The target, a CoA-binding domain-containing protein from Gammaproteobacteria (possibly one domain of it): MQNPLIVVLGASNKPHRYACKALKMLQEYGYHVIPVHPKLENIEGLVVKHQLGHIHEPVDTLTLYIGPQRVSPLIDDIITLKPSRVVLNPGTECEKLEQALIQNDISFVKDCTLIMLEQGRF

The starting design, an 86-residue minibinder: QNKPEKFNEVLQKIDAYVRKKIASLVNDSTLEDIILYFPQKFDVAADTEAQVNGITDTEDINKVMDKHLDVFFTLIDKEAEKLKAQ

Predicted starting complex, target first:
């Protein structure tokens, strides 16, 4: 059995940010986590990937912490990544992405990673 | 430089406004989910605007947060009206 890989797109190293809280909670729960950010090199002891295309392992869940203006140019990269599931956290909802996920048979939920983890339903 | 006092102040105002407008419309479990929903939505929206526009100065970031706070009071009012119609 393999530990599922969780990718956090729009990761942050600032403790007050919700992306940082989610990354810390995922690590606390024992998940394998890859943070993605265009400029940061390290977040919470994890090496940061600067692009989704640099991830070559199978991805269980991609959890988004960037809004539609920033996710729109990444839609093709997300489809190529082929995560088993995408979590659209509050504020990240994007119709273009949702339609592309539907067209490519990639599951997604409009939910909250922190709440899902707290409730044991992540 | 990493002083989150403004961020926490804004989140407290969002929390209070959600409770004021929505707490009587839903059960406690649903309220707790909504209280987590709007601050996260705010966080993403303000960060996205700052990133898209290359805003890095603390005072300018605070202005972005103030702008979004006003927008979020309107969004919370709309959510309350939606819940009343159910």
């Amino acid at each position: 059995m393999q530990n599922p890989l969780i990718v956090v797109l729009g990761a942050s190293n600032k403790p007050h940010r919700y992306a940082c809280k989610a990354l810390k909670m995922l690590q606390e729960y024992g998940y394998h986590v890859i943070p993605v950010h265009p400029k940061l090199e390290n977040i919470e002891g994890l090496v940061v990937k600067h692009q989704l295309g640099h991830i070559h392992e199978p991805v269980d869940t991609l959890t988004l912490y960037i809004g539609p203006q920033r996710v729109s140019p990444l839609i093709d990269d997300i489809i190529t990544l082929k995560p088993s599931r995408v979590v659209l956290n509050p504020g990240t909802e994007c119709e273009k992405l949702e339609q592309a996920l539907i067209q490519n048979d990639i599951s997604f939920v409009k939910d909250c990673t922190l709440i899902m983890l707290e409730q044991g339903r992540f | 430089q990493n002083k989150p006092e403004k961020f926490n102040e804004v989140l407290q105002k969002i929390d209070a406004y959600v409770r004021k407008k929505i707490a009587s419309l839903v059960n406690d479990s649903t309220l707790e989910d909504i209280i987590l929903y709007f601050p996260q939505k705010f966080d993403v929206a303000a960060d996205t605007e700052a990133q898209v526009n290359g805003i890095t100065d603390t005072e300018d970031i605070n202005k972005v947060m103030d702008k979004h706070l006003d927008v979020f009071f309107t969004l919370i009012d709309k959510e309350a009206e939606k819940l009343k119609a159910q």

The binder's second helix lies across target Y18, P90 and neighboring loops, with binder D43 and D47 forming salt bridges to the target's arginines, R17 and R70. Its first helix meets target H16 and Y18. Nothing here is measured: every structure and outcome is a computed prediction. Each variant mutates the working design, meaning the best binder so far.

What happens to binding when the binder carries Y to R at position 37, replacing a tyrosine that rests on target P90?

Predicted binding deteriorates sharply. The binder sits differently, and the arginine finds no lasting partner. In this setting, the ring against proline may help hold the helix in place.

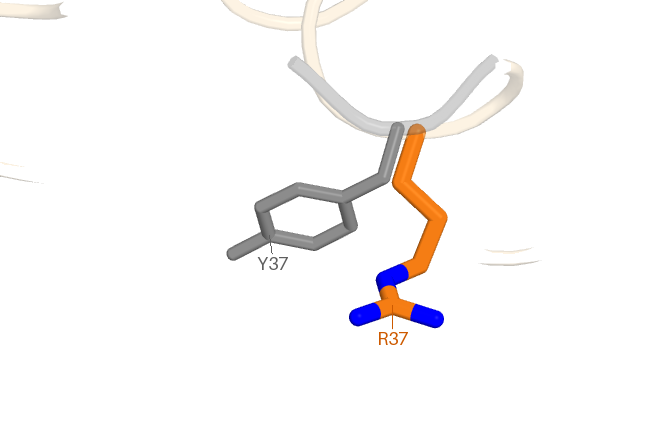
Y to R at position 37, binders superimposed, with the old side chain gray and the new orange; target residues, blue in other close-ups, are too distant to draw. Only one of the repeated predictions is pictured each time, with dashes for its possible hydrogen bonds; the discussion ignores those that don't recur across predictions.

Is the target predicted to be bound less tightly after L to V at position 11, V to Y at 44 and Q to A at 51? The leucine touches target Y18, the valine Y65, I66, G91 and T92, and the glutamine R70.

Yes, far less tightly, by prediction. No reliable arrangement emerges. Tyrosine may be too bulky for the valine's niche, though the mutations cannot be judged separately.

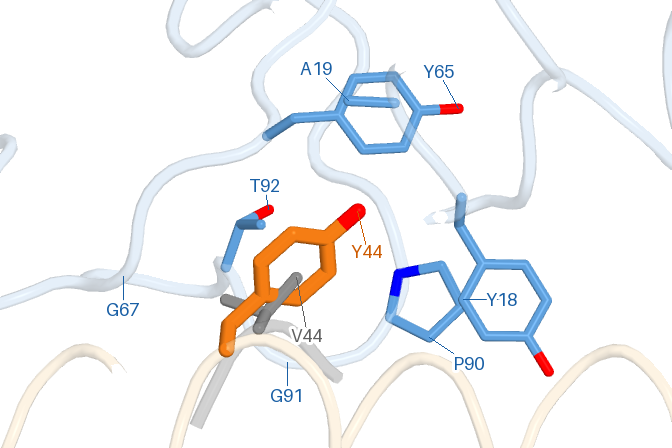
V to Y at position 44, amid target residues including Y65, G91 and T92.

What is the net effect of combining Y to R at position 37 with T to Q at 48? The tyrosine meets target P90, while the threonine touches target G67 and R70 and hydrogen-bonds to the G67 backbone.

A large predicted gain, and this becomes the working design. Binder R37 lies against target P90 and I115 and forms a salt bridge with D111, despite target R121 nearby. Binder Q48 touches target G67 and Q69, bonding to the Q69 backbone, while binder V44 loses target Y65 and I66. Since the arginine alone fares badly, the longer glutamine plausibly secures a placement that lets it pair.

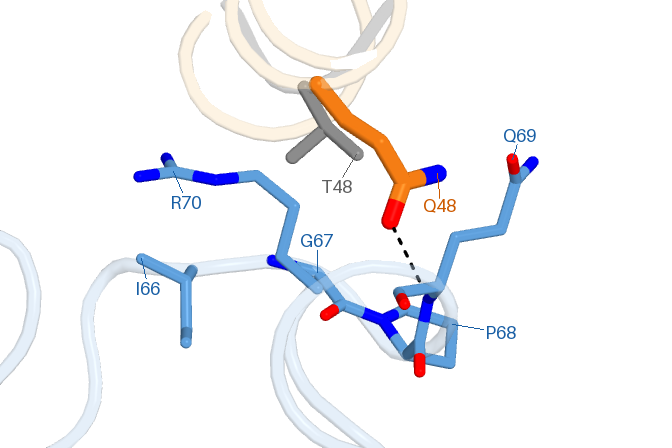
T to Q at position 48, beside target G67, Q69 and R70.

Do R to K at position 37, P to K at 39 and D to E at 47 make the binder stickier in the model? The arginine pairs with target D111, the proline touches Y18, and the aspartate bridges R17 and R70.

No, it is modelled as much less sticky. In a changed orientation, neither lysine holds the target, and the glutamate hydrogen-bonds to target Y18. The salt bridges may depend on reach as well as charge.

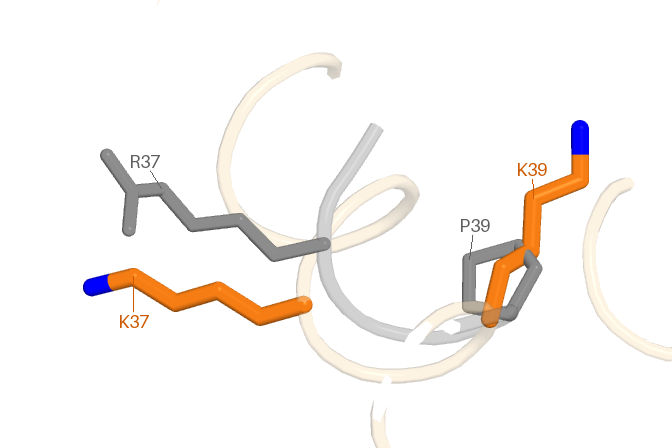
R to K at position 37 and P to K at 39, binders superimposed.

Would D to N at position 33 with D to I at 47 make a stronger or weaker candidate? The first aspartate grazes target I115, and the second pairs with target R17 and R70.

Much weaker, the prediction suggests. The binder repositions, leaving the asparagine unengaged and the isoleucine against target Y18. Removing the negative charge between two arginines is the likelier cost.

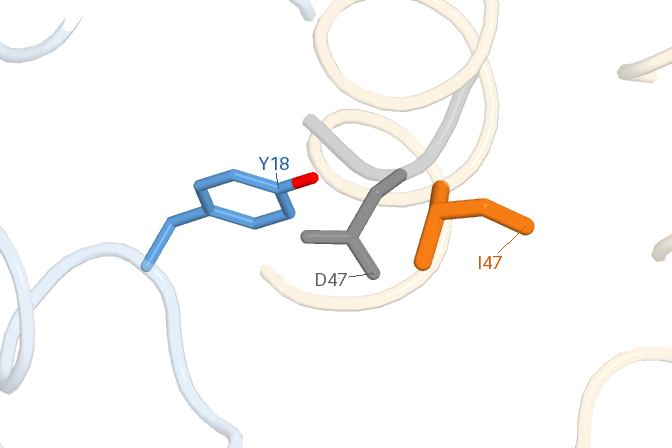
D to I at position 47, binders superimposed, with target Y18.

How does binding respond to F to M at position 72, a third-helix residue with no steady hold on the target?

Binding is expected to improve, and the mutation is carried forward. The methionine makes no lasting target contact either, so the interface does not explain the gain.

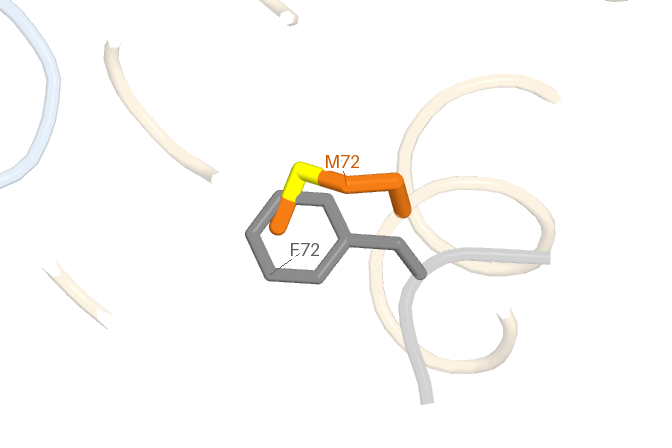
F to M at position 72, with no target residue near enough to draw.

Will the predicted grip loosen after R to D at position 37 and Q to M at 40? The arginine contacts target P90, I115 and D111, and the glutamine lies against Y18 and P90.

Yes, the modelled grip is far looser. The binder shifts, its aspartate hydrogen-bonding to target Q119 and its methionine meeting I115. Charge reversal probably turns attraction to target D111 into repulsion.

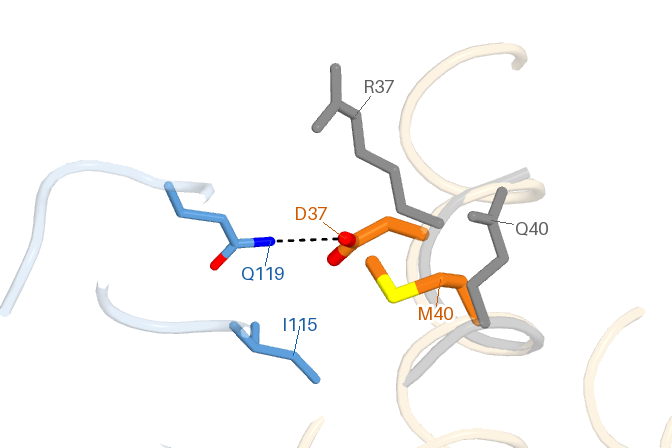
R to D at position 37 and Q to M at 40, binders superimposed, with target I115 and Q119.

What is the net effect of P to K at position 39, Q to V at 40 and Q to T at 48? The first two touch target Y18, the second also P90, and the third spans target G67, Q69 and R70.

A large loss in computed binding. With the binder rearranged, the lysine is unengaged, the valine skims target I115 and E118, and the threonine meets Y18, Y65 and P90. Losing the bond to the target's Q69 backbone may be responsible, since binder R37 again fares badly alongside T48.

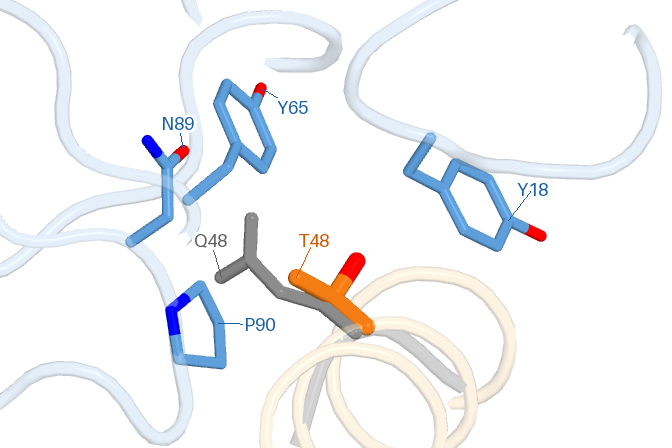
Q to T at position 48, binders superimposed, with target Y18, Y65, N89 and P90.

Is the binder expected to be stickier with Q to V at position 40 and D to A at 43? The glutamine touches target Y18 and P90, while the aspartate pairs with target R17 and hydrogen-bonds to the Y18 backbone.

No, it is predicted to be far less sticky. It docks differently, and neither new residue keeps a contact. Alanine can replace neither of the aspartate's polar interactions, a likely source of the loss.

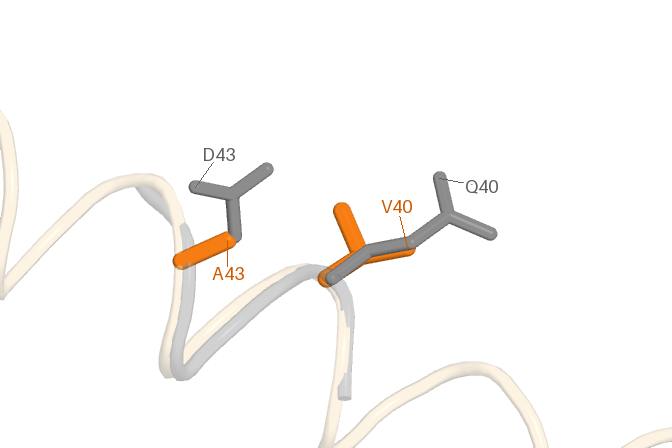
Q to V at position 40 and D to A at 43, binders superimposed.

Would Q to V at position 1, Q to R at 40 and V to K at 52 strengthen or weaken the candidate? Position 1 touches target K14, position 40 meets Y18 and P90, and position 52 brushes Q69 and R70.

It looks much weaker in the model. The binder slips, only the arginine among the new residues keeps a contact, with target P90, and binder R37 leaves target I115. Extra positive charge may suit this arginine-bearing site poorly.

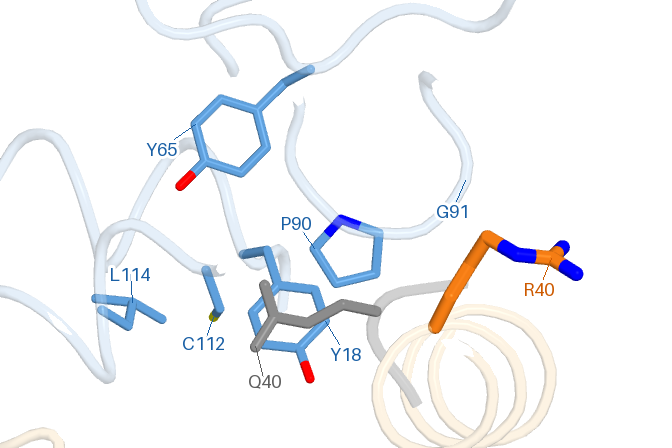
Q to R at position 40, among target residues including Y18, Y65 and P90.

What happens with R to F at position 37, K to V at 41 and D to E at 43? These respectively engage target D111, P90 and I115; P90 alone; and R17 and Y18.

Computed binding falls steeply. In a new placement, the phenylalanine meets target Q119, the valine meets I115, and the glutamate only grazes Y18. The lost salt bridges probably outweigh the new packing.

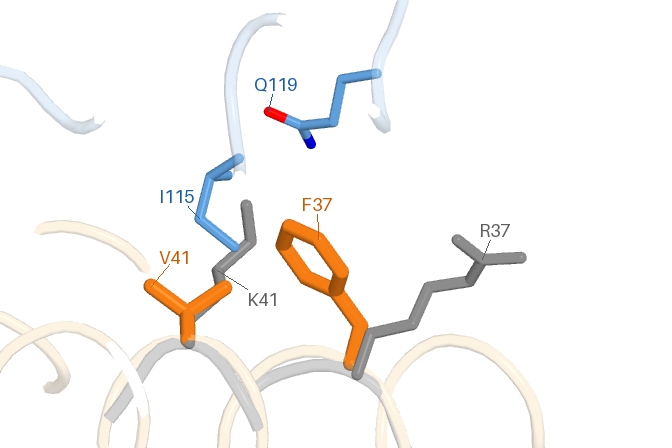
R to F at position 37 and K to V at 41, binders superimposed, with target I115 and Q119.

Is the target predicted to be held less tightly after K to R at position 41, D to N at 47 and Q to H at 51? The lysine touches target P90, the aspartate bridges R17 and R70, and the glutamine rests on R70.

Yes, the expected hold is far weaker, and the binder cannot be placed with confidence. Asparagine keeps the aspartate's shape without its charge, which may matter, but that mutation is not isolated.

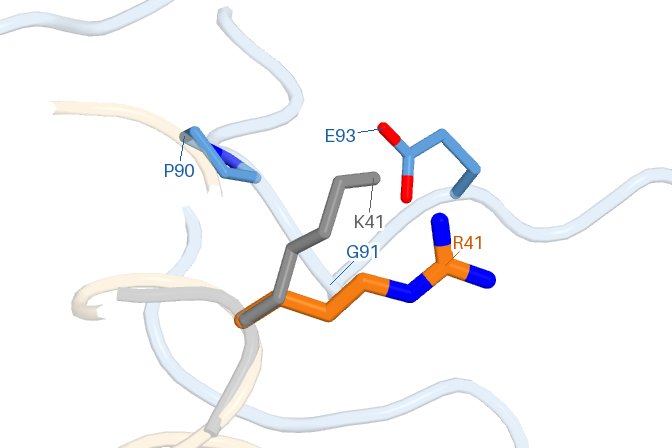
K to R at position 41, overlaid on the earlier complex, with target P90, G91 and E93.

What is the net result of Q to S at position 1, P to S at 4 and L to K at 11, which touch target K14, H16 and Y18 respectively?

A heavy predicted loss. All three contacts disappear as the binder reorients, suggesting that packing by this end of the chain supports the main helix.

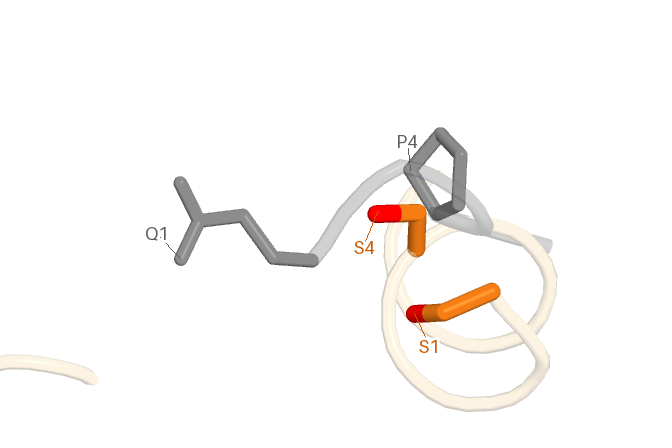
Q to S at position 1 and P to S at 4, binders superimposed.

Are R to E at position 37 and D to P at 43 expected to make the binder stickier? The old residues form salt bridges with target D111 and R17, respectively.

No, far less sticky, as modelled. The binder sits differently, with the glutamate unpartnered and the proline scarcely reaching target Y18. Both bridges are gone, and proline may also distort the helix.

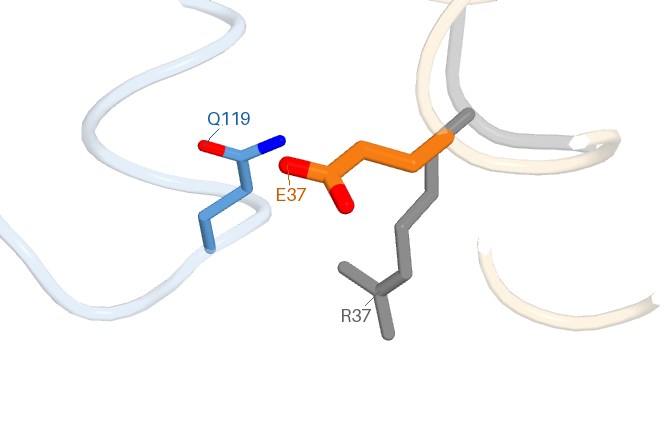
R to E at position 37, binders superimposed, with target Q119.

Would F to Y at position 7, Q to R at 40 and D to K at 47 give a stronger or weaker candidate? These respectively contact target H16; Y18 and P90; and R17 and R70.

A far weaker one, by prediction. In the altered complex, the tyrosine is unengaged, the arginine pairs with target E118, and the lysine lies on Y18. The target's arginines would plausibly repel a lysine in the aspartate's place.

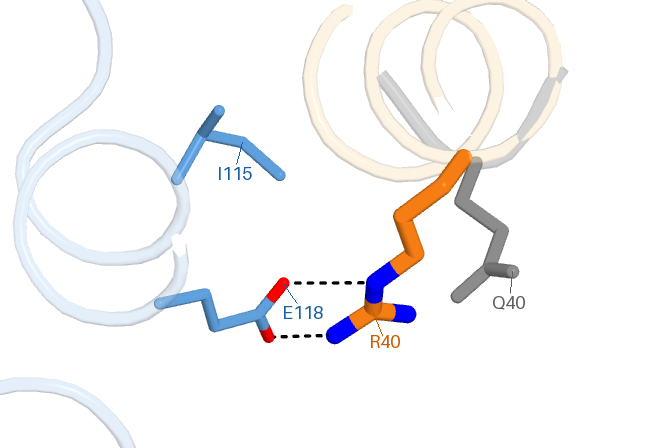
Q to R at position 40, binders superimposed, with target I115 and E118.

What becomes of binding with F to E at position 7 and V to I at 44? The phenylalanine leans on target H16, and the valine on G91 and T92.

Binding is predicted to deteriorate. The glutamate hydrogen-bonds to target H16 and the isoleucine adds Y65, but binder P4, L11 and R37 lose target H16, Y18 and D111 respectively. The local gains seem not to repay those losses.

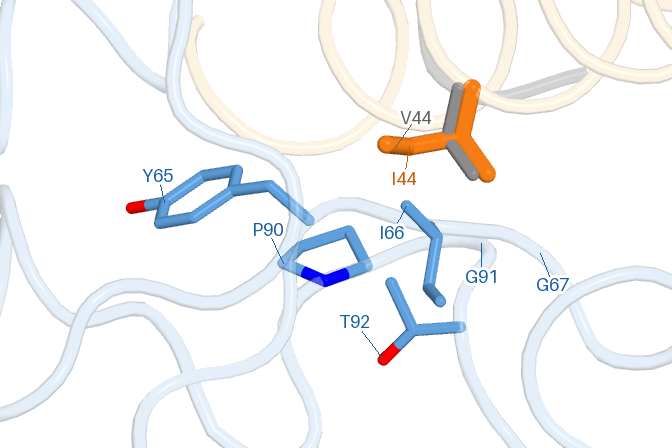
V to I at position 44, with target residues including Y65, G91 and T92.

Is the target expected to be bound less tightly after K to I at position 3, P to K at 39 and Q to V at 40? The old lysine has no steady partner, the proline touches target Y18, and the glutamine touches Y18 and P90.

No, more tightly, the model indicates, and all three join the working design. The isoleucine brushes target H16, and positions 39 and 40 keep their partners. Binder D33 now rests on target I115 and hydrogen-bonds to Q119, while binder L36 gains target Y18. A compact valine may let the helix settle closer, though no mutation is isolated. The earlier losing variants with binder K39 or V40 also alter polar anchors, which may explain the contrast.

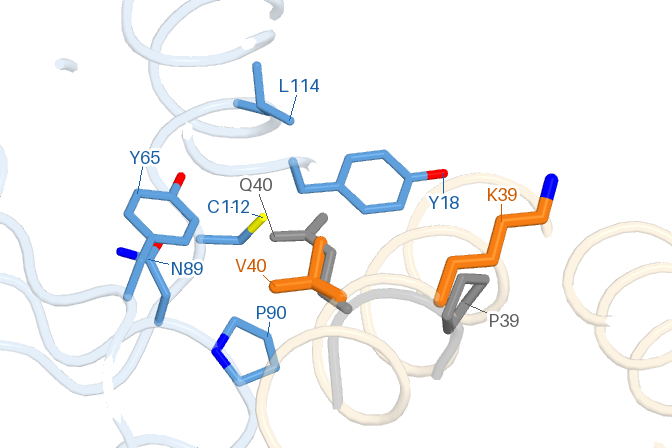
Q to V at position 40 and P to K at 39, with target residues including Y18 and P90.

What is the net effect of K to M at position 41, where the lysine lies against target P90?

Essentially none is predicted, so the lysine stays. Methionine touches the same proline, suggesting that the hydrocarbon stretch matters more here than the charge.

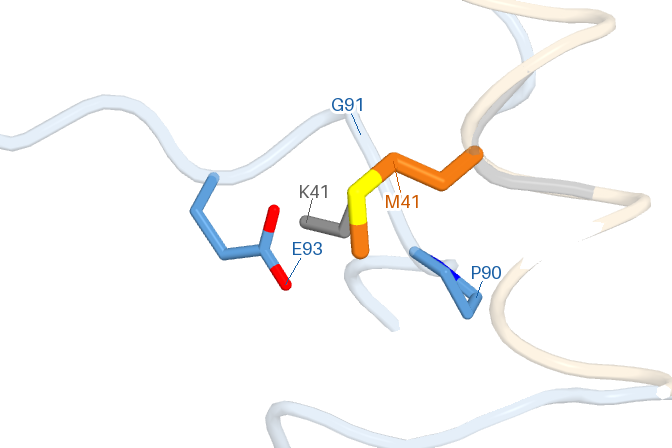
K to M at position 41, with target P90, G91 and E93.

The best design carries I3, R37, K39, V40, Q48 and M72. Its interface is confidently modelled, and it is predicted to bind far better than the start: QNIPEKFNEVLQKIDAYVRKKIASLVNDSTLEDIILRFKVKFDVAADQEAQVNGITDTEDINKVMDKHLDVMFTLIDKEAEKLKAQ

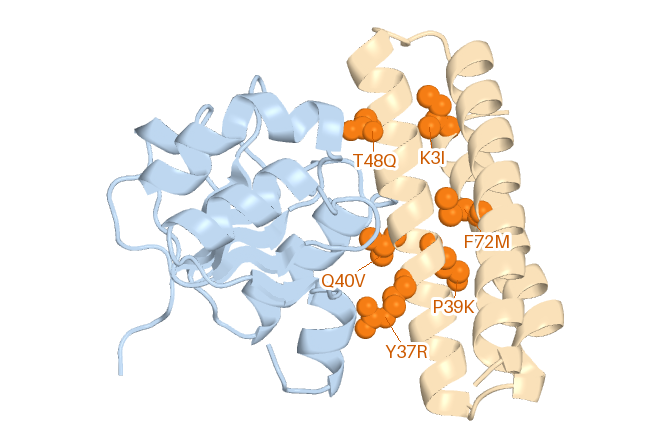
The whole final complex, target pale blue and binder pale orange, with side chains that differ from the start as orange spheres.

The predictions favor a second helix held by polar anchors: aspartates at binder positions 43 and 47 for the target's R17 and R70, and arginine at 37 for target D111, provided glutamine at 48 reaches the target's Q69 backbone. They also favor compact side chains such as valine at 40 and 44 against the target's Y18 and its P90 loop, with binder P4, F7 and L11 covering target H16 and Y18. Position 41 accepts lysine or methionine, and methionine at 72 helps without a steady contact.

Although most of the evidence comes from combined mutations, the predictions argue against neutralizing, reversing or resizing the charged anchors, placing arginine at 40 or a large ring at 44, and putting charges in place of the first helix's hydrophobic contacts.